An aspartate on a helix of the target, the UPF0310 protein Mflv_0785 from Mycolicibacterium gilvum, sits in a distinctive nest of nanobody side chains, with an arginine, a tyrosine and a tryptophan gathered around it.

Target sequence: MTNWINTVSRDHVERGVRGRFTQANHGKPHMLRKMARGDWIVFYSPKTEHPNGAPLQAFTAIGQVADDEPYQVEITGDFQPWRRNVDFLESVETPIRPLIDSLDFIEDKSRWGYKFRFGVFRIDDHDLDVIRSAMAVDLCA

Starting nanobody: EVQLVESGGGVVQPGGSLRLSCVASRIITSLSMYAWYRQTPGNQRDWLATILRFGRTHYADSVKGRFTVSRDNAKNTVYLQMNSLRPEDTALYYCRDLIDDYWGQGTLVTVSS

In silico complex, binder last:
């Protein structure tokens, strides 16, 4: 089981939550193919809207990959993005700044946003637990 | 208005224990989040421990196994239990509210023989 962050504006996250899906890398399948059913995926939103939203800098959704492989949809003739289905959990939108010091993937606190430029990346179990606890995901056994 | 008041600092011998308290002016609930930091002169504040929503806790490697963060919601208080103290634990200790991003004034811990 692998844990992922996907960097997506809040408006696109909200569409994904309603449709129970995610896209990555402007609709490309490359990173989605690396994801397995049951993998955790956390959504980080630098802005409220793409491309011209207000700064947000928050974790906006969290879920688990709910399918075995990517599938392609046609939005328009010119845009046929690849997707994964996601079972989203109830969560609270949570700013990243109070968490920066406790997150392992943030290696340089003065450049804390650097990793998000890669779009989609792996995080360890510690970082997942910090984020999903902060997002109020109830994991009572 | 949010206020945090740390207390419980003092002088202790190496190997000793102290419990720090941080009393919050706001009601602490299961959704509240707090952290402890410490600072020595001329250095940035170092993160030590975090208590997140539903009481989940995380620790810096330097204190893992020796320090325990907890809270008592009925008393609006966050605690840092510090055991097996070392001279390098000498510092000013701060409580931080992670939701409102607010700091207390600090409480001094001195570990010396």
């Amino acid at each position: 089981m692998t844990n992922w962050i996907n960097t997506v504006s809040r408006d696109h996250v909200e569409r994904g939550v309603r449709g129970r899906f995610t896209q990555a890398n402007h609709g490309k399948p490359h990173m989605l193919r690396k994801m397995a059913r049951g993998d955790w995926i956390v959504f980080y939103s630098p802005k409220t809207e793409h491309p011209n939203g207000a700064p947000l800098q928050a974790f906006t959704a969290i879920g688990q990959v709910a399918d075995d492989e990517p599938y392609q949809v046609e939005i328009t003739g010119d845009f046929q993005p690849w997707r994964r289905n996601v079972d989203f959990l109830e969560s609270v939108e949570t700013p990243i700044r109070p968490l920066i010091d406790s997150l392992d993937f943030i290696e340089d606190k003065s450049r804390w946003g650097y990793k998000f430029r890669f779009g989609v990346f792996r995080i360890d179990d510690h970082d997942l637990d910090v984020i999903r606890s902060a997002m109020a995901v109830d994991l009572c056994a | 208005e949010v206020q945090l008041v740390e207390s419980g600092g003092g002088v202790v011998q190496p190997g000793g224990s102290l419990r720090l308290s941080c009393v919050a002016s706001r009601i602490i609930t299961s959704l509240s989040m707090y952290a402890w930091y410490r600072q020595t002169p001329g250095n940035q504040r170092d993160w030590l421990a975090t208590i997140l929503r539903f009481g989940r806790t995380h620790y810096a490697d330097s204190v893992k196994g020796r320090f325990t963060v907890s809270r008592d919601n009925a008393k609006n208080t966050v605690y840092l239990q510090m055991n097996s103290l070392r001279p390098e634990d000498t510092a000013l200790y701060y409580c931080r509210d992670l939701i409102d991003d607010y700091w207390g004034q600090g409480t001094l811990v001195t570990v010396s023989s």

Numbering runs sequentially along each chain, not by an antibody scheme. Every structure and outcome here comes from computational prediction, and nothing has been measured in an assay.

That aspartate is D101. It forms a salt bridge with R96 in the binder's CDR3, accepts a hydrogen bond from framework Y37 and touches W47. The binder's CDR2 lies along a second target helix, from H126 to A134, and reaches the neighbouring loops. The starting nanobody is the first lead.

## Candidate 1: H58Q

The binder's H58 rests against target H126, D129 and V130 and hydrogen-bonds to D129. With glutamine there, predicted binding is weaker, and the lead stays. The variant cannot be placed reliably, so the cause is unclear, though in this setting glutamine does not seem to stand in for the ring.

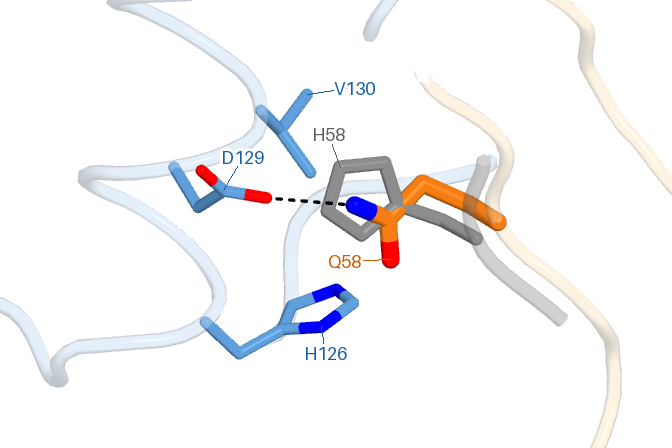
H58Q beside target H126, D129 and V130, with the old side chain gray, the new one orange and target residues blue. Here and below, any dashes link polar atoms that lie close in one sampled model; the text counts only contacts that most of the models share.

## Candidate 2: F54L and T57I

In CDR2, F54 lies against target A136, while T57 has no lasting contact. The double substitution is a much better predicted binder and becomes the current lead. L54 keeps A136 and adds D138, I57 still has no steady partner, and the binder's L52 gains target A134. Leucine may fit this loop more easily than a rigid ring, but isoleucine could also be shaping CDR2, and the two effects cannot be separated.

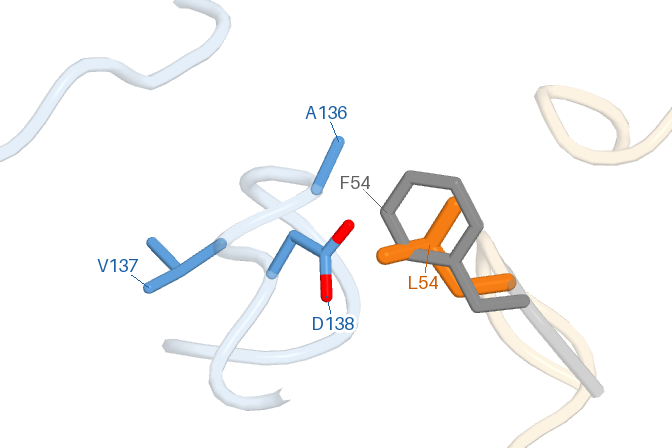
F54L with target A136, V137 and D138.

## Candidate 3: R53K and H58Y

The binder's R53 touches target V92, A134 and A136 and hydrogen-bonds to T94 and the A134 backbone; H58 still sits on H126, D129 and V130. This candidate ranks far lower and is dropped. The binder shifts, leaving K53 with only S133, while Y58 keeps H126 and D129 but loses V130. Lysine preserves the charge without arginine's broad hydrogen-bonding head, a plausible cause, although the bulkier tyrosine may contribute.

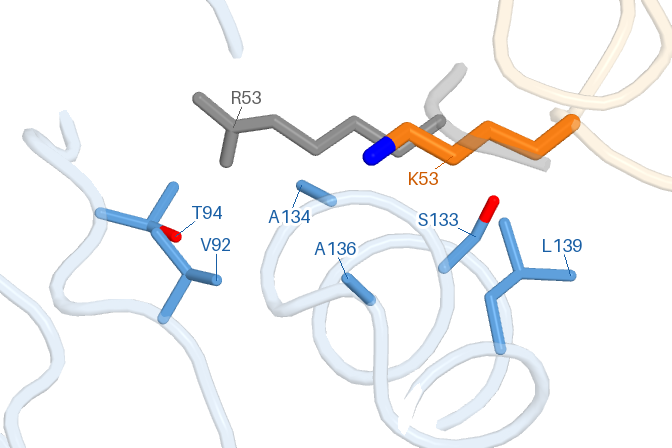
R53K with target V92, T94, S133, A134, A136 and L139.

## Candidate 4: H58V

Valine replaces the histidine that covers target H126 and V130 and bonds to D129. The substitution is predicted to stabilize the complex and enters the current lead. V58 only grazes S102, H126 and V130, and the backbone of binder R53 gains a hydrogen bond to S133. The contacts do not readily explain the gain, but the histidine's bond to D129 appears dispensable.

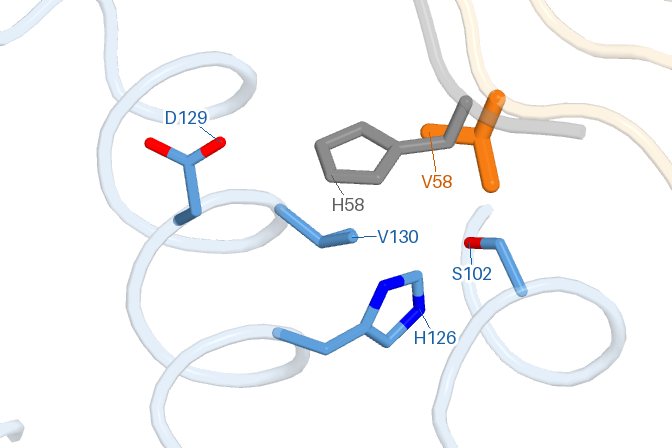
H58V with target S102, H126, D129 and V130.

## Candidate 5: T50N

The binder's T50 makes no consistent contact with the target. With asparagine, predicted binding is essentially unchanged, so threonine stays. N50 hydrogen-bonds to target S102 and a few packing contacts appear nearby, but R53 loses its backbone bond to S133. These changes may simply cancel.

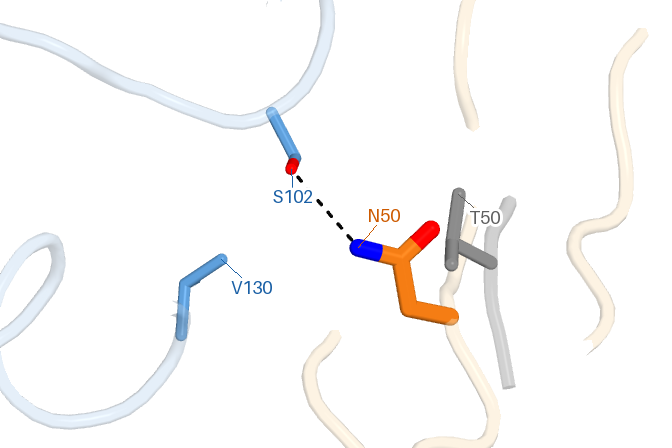
T50N with target S102 and V130.

## Candidate 6: L52I

The binder's L52 nestles against V130 and S133 on the target helix. Its isomer makes a much poorer predicted binder and is not kept. I52 retains both contacts and even adds A134, while neighbouring R53 loses A136. Branching next to the backbone may disturb the loop, though so small a change in contacts hardly accounts for so large a drop.

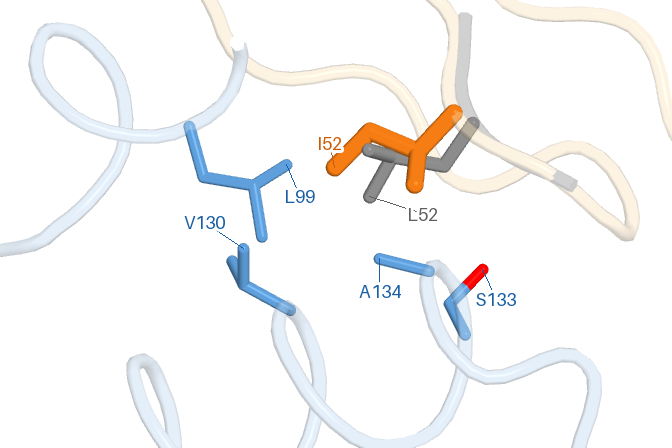
L52I with target L99, V130, S133 and A134.

## Candidate 7: L52P and R53N

These substitutions replace the leucine on target V130 and S133 and the arginine that bonds to T94 and the A134 backbone. Predicted binding is far weaker, and the current lead stands. No dependable binding mode emerges. Proline constrains the backbone and asparagine lacks arginine's reach, so either could be responsible.

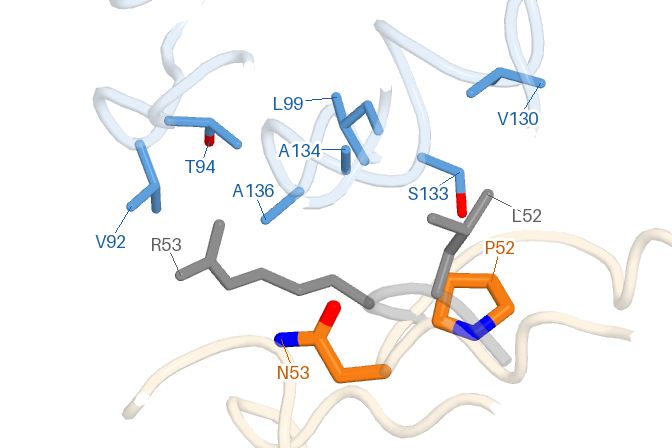
L52P and R53N laid onto the earlier design's pose, with target residues including T94, V130, S133 and A134.

## Candidate 8: V58I and L98G

The binder's V58 brushes target S102, H126 and V130, and its CDR3 residue L98 leans on target P98. The pair ranks far lower and is set aside. The model cannot settle on a placement. Glycine removes a hydrophobic contact and may loosen CDR3, but a contribution from I58 cannot be excluded.

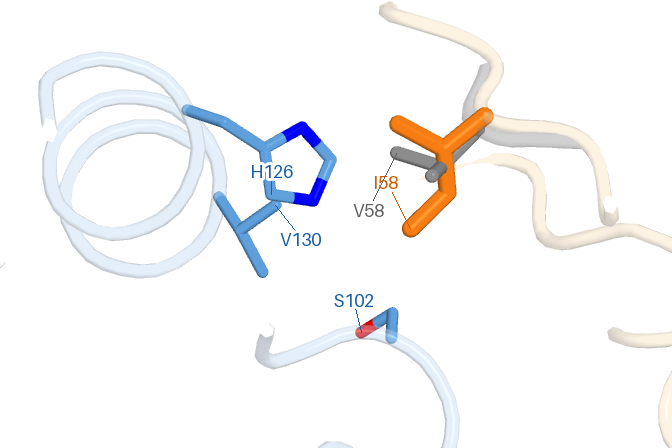
V58I laid onto the earlier design's pose, with target S102, H126 and V130.

## Candidate 9: R53N and L98S

Here the binder exchanges the arginine spanning target T94 and A134, and the leucine on P98, for short polar residues. This is predicted to destabilize the complex greatly, and neither is retained. The docking is again uncertain. Both side chains probably fall short of their former partners, and their shares of the loss are unknown.

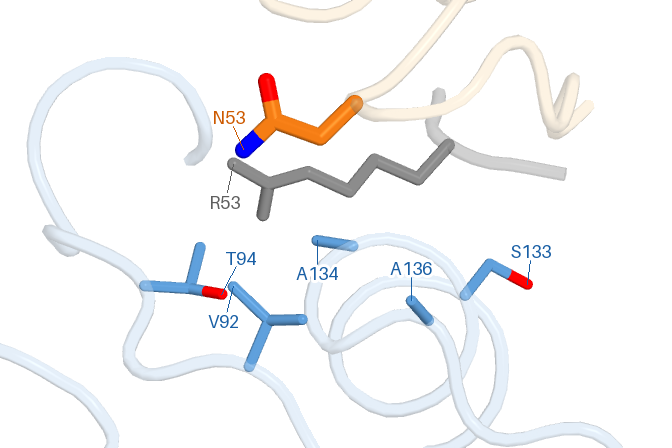
R53N with target V92, T94, S133, A134 and A136.

## Candidate 10: R53S and L54Y

The binder's R53 bonds to target T94 and A134, and L54 lies over A136 and D138. The candidate is a far poorer predicted binder, leaving the current lead in place. No trustworthy complex is modelled. Serine is presumably too short to bridge the arginine's partners, while tyrosine restores an aromatic ring that may fit this loop less well.

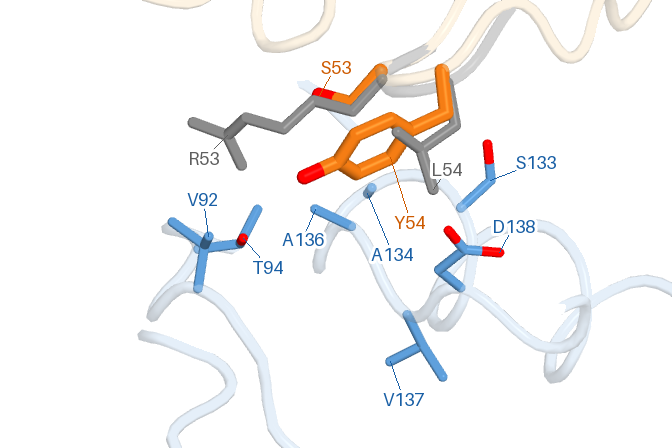
R53S and L54Y laid onto the earlier design's pose, with target residues including T94, A134, A136 and D138.

## Candidate 11: T50N and V58Q

The binder's T50 has no steady partner, and V58 only skims target S102, H126 and V130. With both replaced, predicted binding is stronger, and this becomes the current lead. N50 hydrogen-bonds to S102, while Q58 lies against H126 and V130 and hydrogen-bonds to D129 and S133. The salt bridge from binder R96 to D101 also reappears.

N50 alone made no real difference, and Q58 ranked lower in the starting nanobody. The amides may work together, or glutamine may need the substitutions now present at 54 and 57. Either way, its value seems to depend on its neighbours.

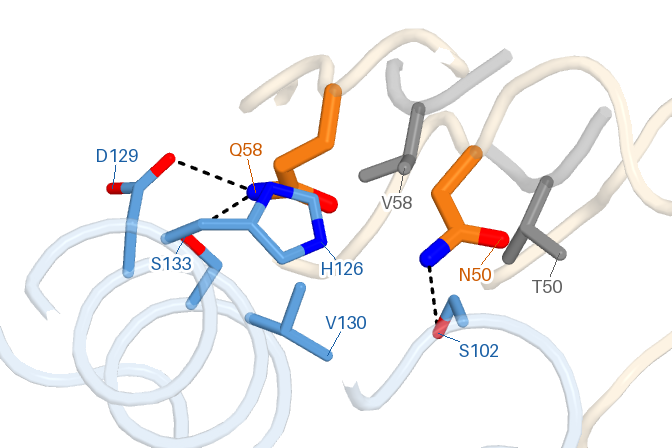
T50N and V58Q with target S102, H126, D129, V130 and S133.

## Candidate 12: L52W and R53I

The binder's L52 now contacts target V130, S133 and A134, while R53 touches V92 and A136 and keeps its bonds to T94 and A134. The variant ranks much lower and is discarded. Its position on the target is unresolved. Tryptophan may be too large for the leucine's place, and isoleucine has no side-chain hydrogen-bond donor.

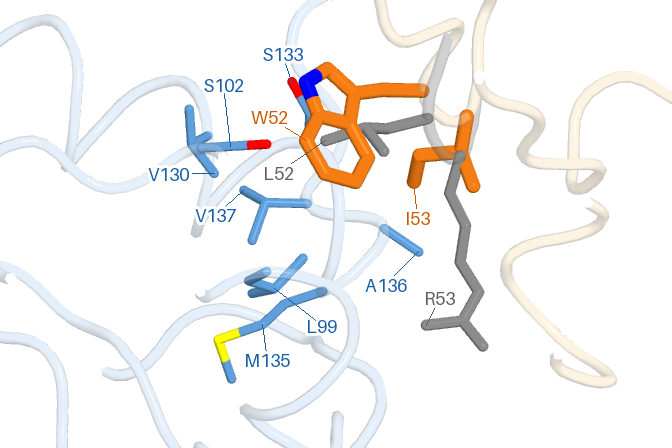
L52W and R53I with target residues including V130, S133 and A136.

## Candidate 13: L52M and L98F

Both binder leucines, L52 on target V130, S133 and A134 and L98 on P98, give way to other hydrophobic residues. Predicted binding is much weaker, so the leucines stay. M52 holds no stable contact, and F98 merely grazes V92 instead of meeting P98. Hydrophobicity alone seems insufficient at one or both positions; shape probably matters too.

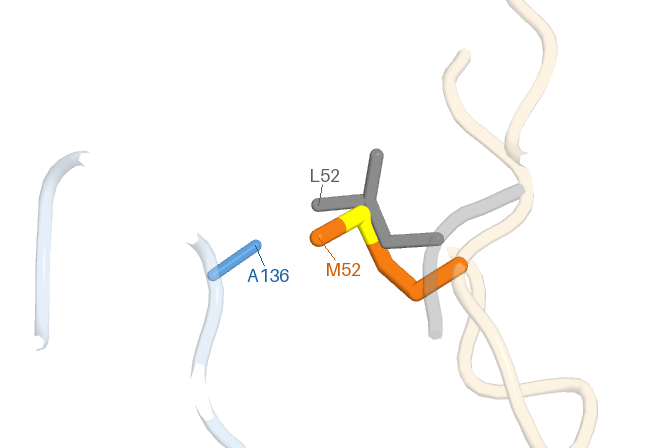
L52M near target A136, with the old binder laid onto the new pose.

## Candidate 14: L54Q and L98I

The binder's L54 covers target A136 and D138, and L98 meets P98. Together the substitutions are predicted to destabilize the complex markedly, and the current lead is unchanged. Q54 keeps A136 but loses D138, and I98 still reaches P98. A polar amide may suit the alanine surface poorly, or isoleucine may alter CDR3, but the contacts explain little of the drop.

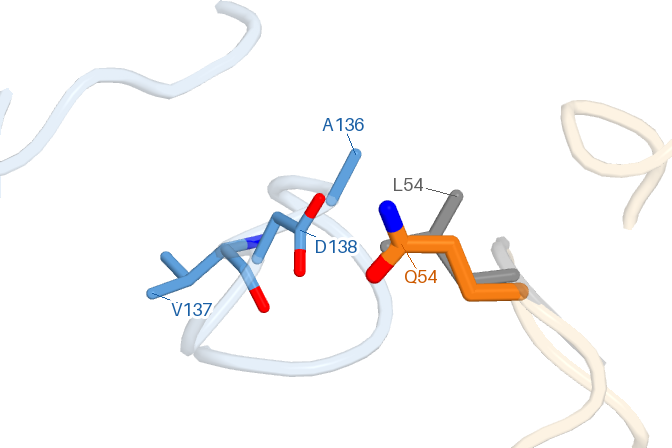
L54Q with target A136, V137 and D138.

## Candidate 15: L31G and R56I

In CDR1, L31 lightly touches target A136; in CDR2, R56 lies against S133 and hydrogen-bonds to the V137 backbone. This is a much poorer predicted binder and is not carried forward. G31 loses its light contact, and I56 keeps S133 but cannot make the hydrogen bond. Losing that bond and a positive charge near acidic target residues could matter, as could a more flexible CDR1.

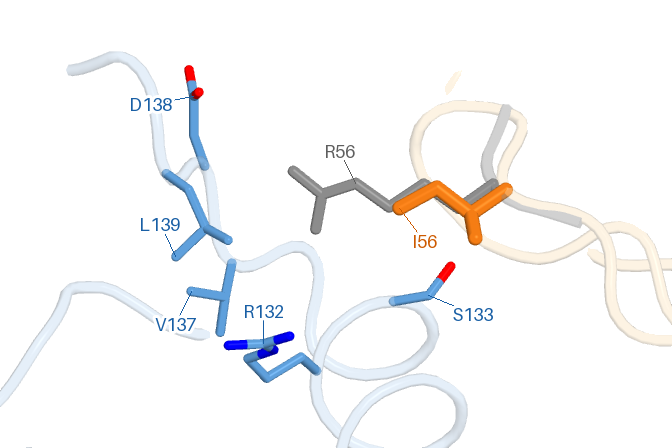
R56I with target R132, S133, V137, D138 and L139.

## What the target wants

The best design overall is candidate 11, which carries T50N, F54L, T57I and H58Q. It ranks far above the starting nanobody, and its interface is modelled with confidence.

Final nanobody: EVQLVESGGGVVQPGGSLRLSCVASRIITSLSMYAWYRQTPGNQRDWLANILRLGRIQYADSVKGRFTVSRDNAKNTVYLQMNSLRPEDTALYYCRDLIDDYWGQGTLVTVSS

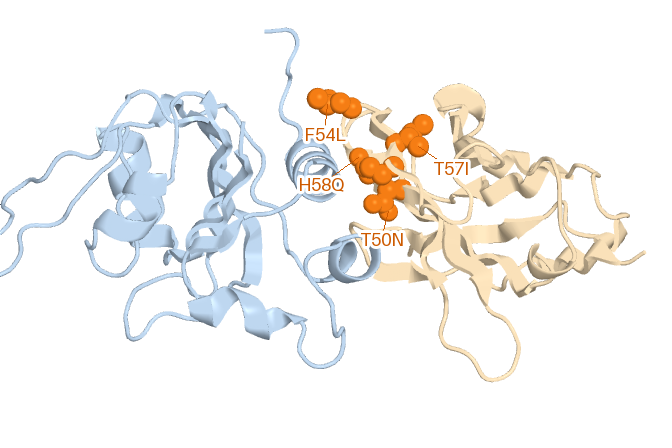
The final complex, with the target pale blue, the binder pale orange and side chains that differ from the start as orange spheres.

The predictions favor a CDR2 that combines closely fitted leucines with long hydrogen-bond donors. Binder position 52 wants leucine against target V130, S133 and A134, and even isoleucine alone is costly. R53 bridges T94 and the A134 backbone, L54 covers A136 and D138, and R56 reaches the V137 backbone. The amides N50 and Q58 are favored as a pair, in a loop that also carries I57, bonding to target S102, D129 and S133.

Outside CDR2, binder L98 meets target P98 and M33 touches A134, while Y37, W47 and R96 surround D101. Of these, only L98 was varied.

The predictions argue against replacing L52, and against losing R53, R56 or L98, although those three were only ever changed alongside another residue. They also caution against judging by contacts alone: an added hydrogen bond can bring no predicted gain, and a substitution that ranks lower in one setting can belong to the best design in another.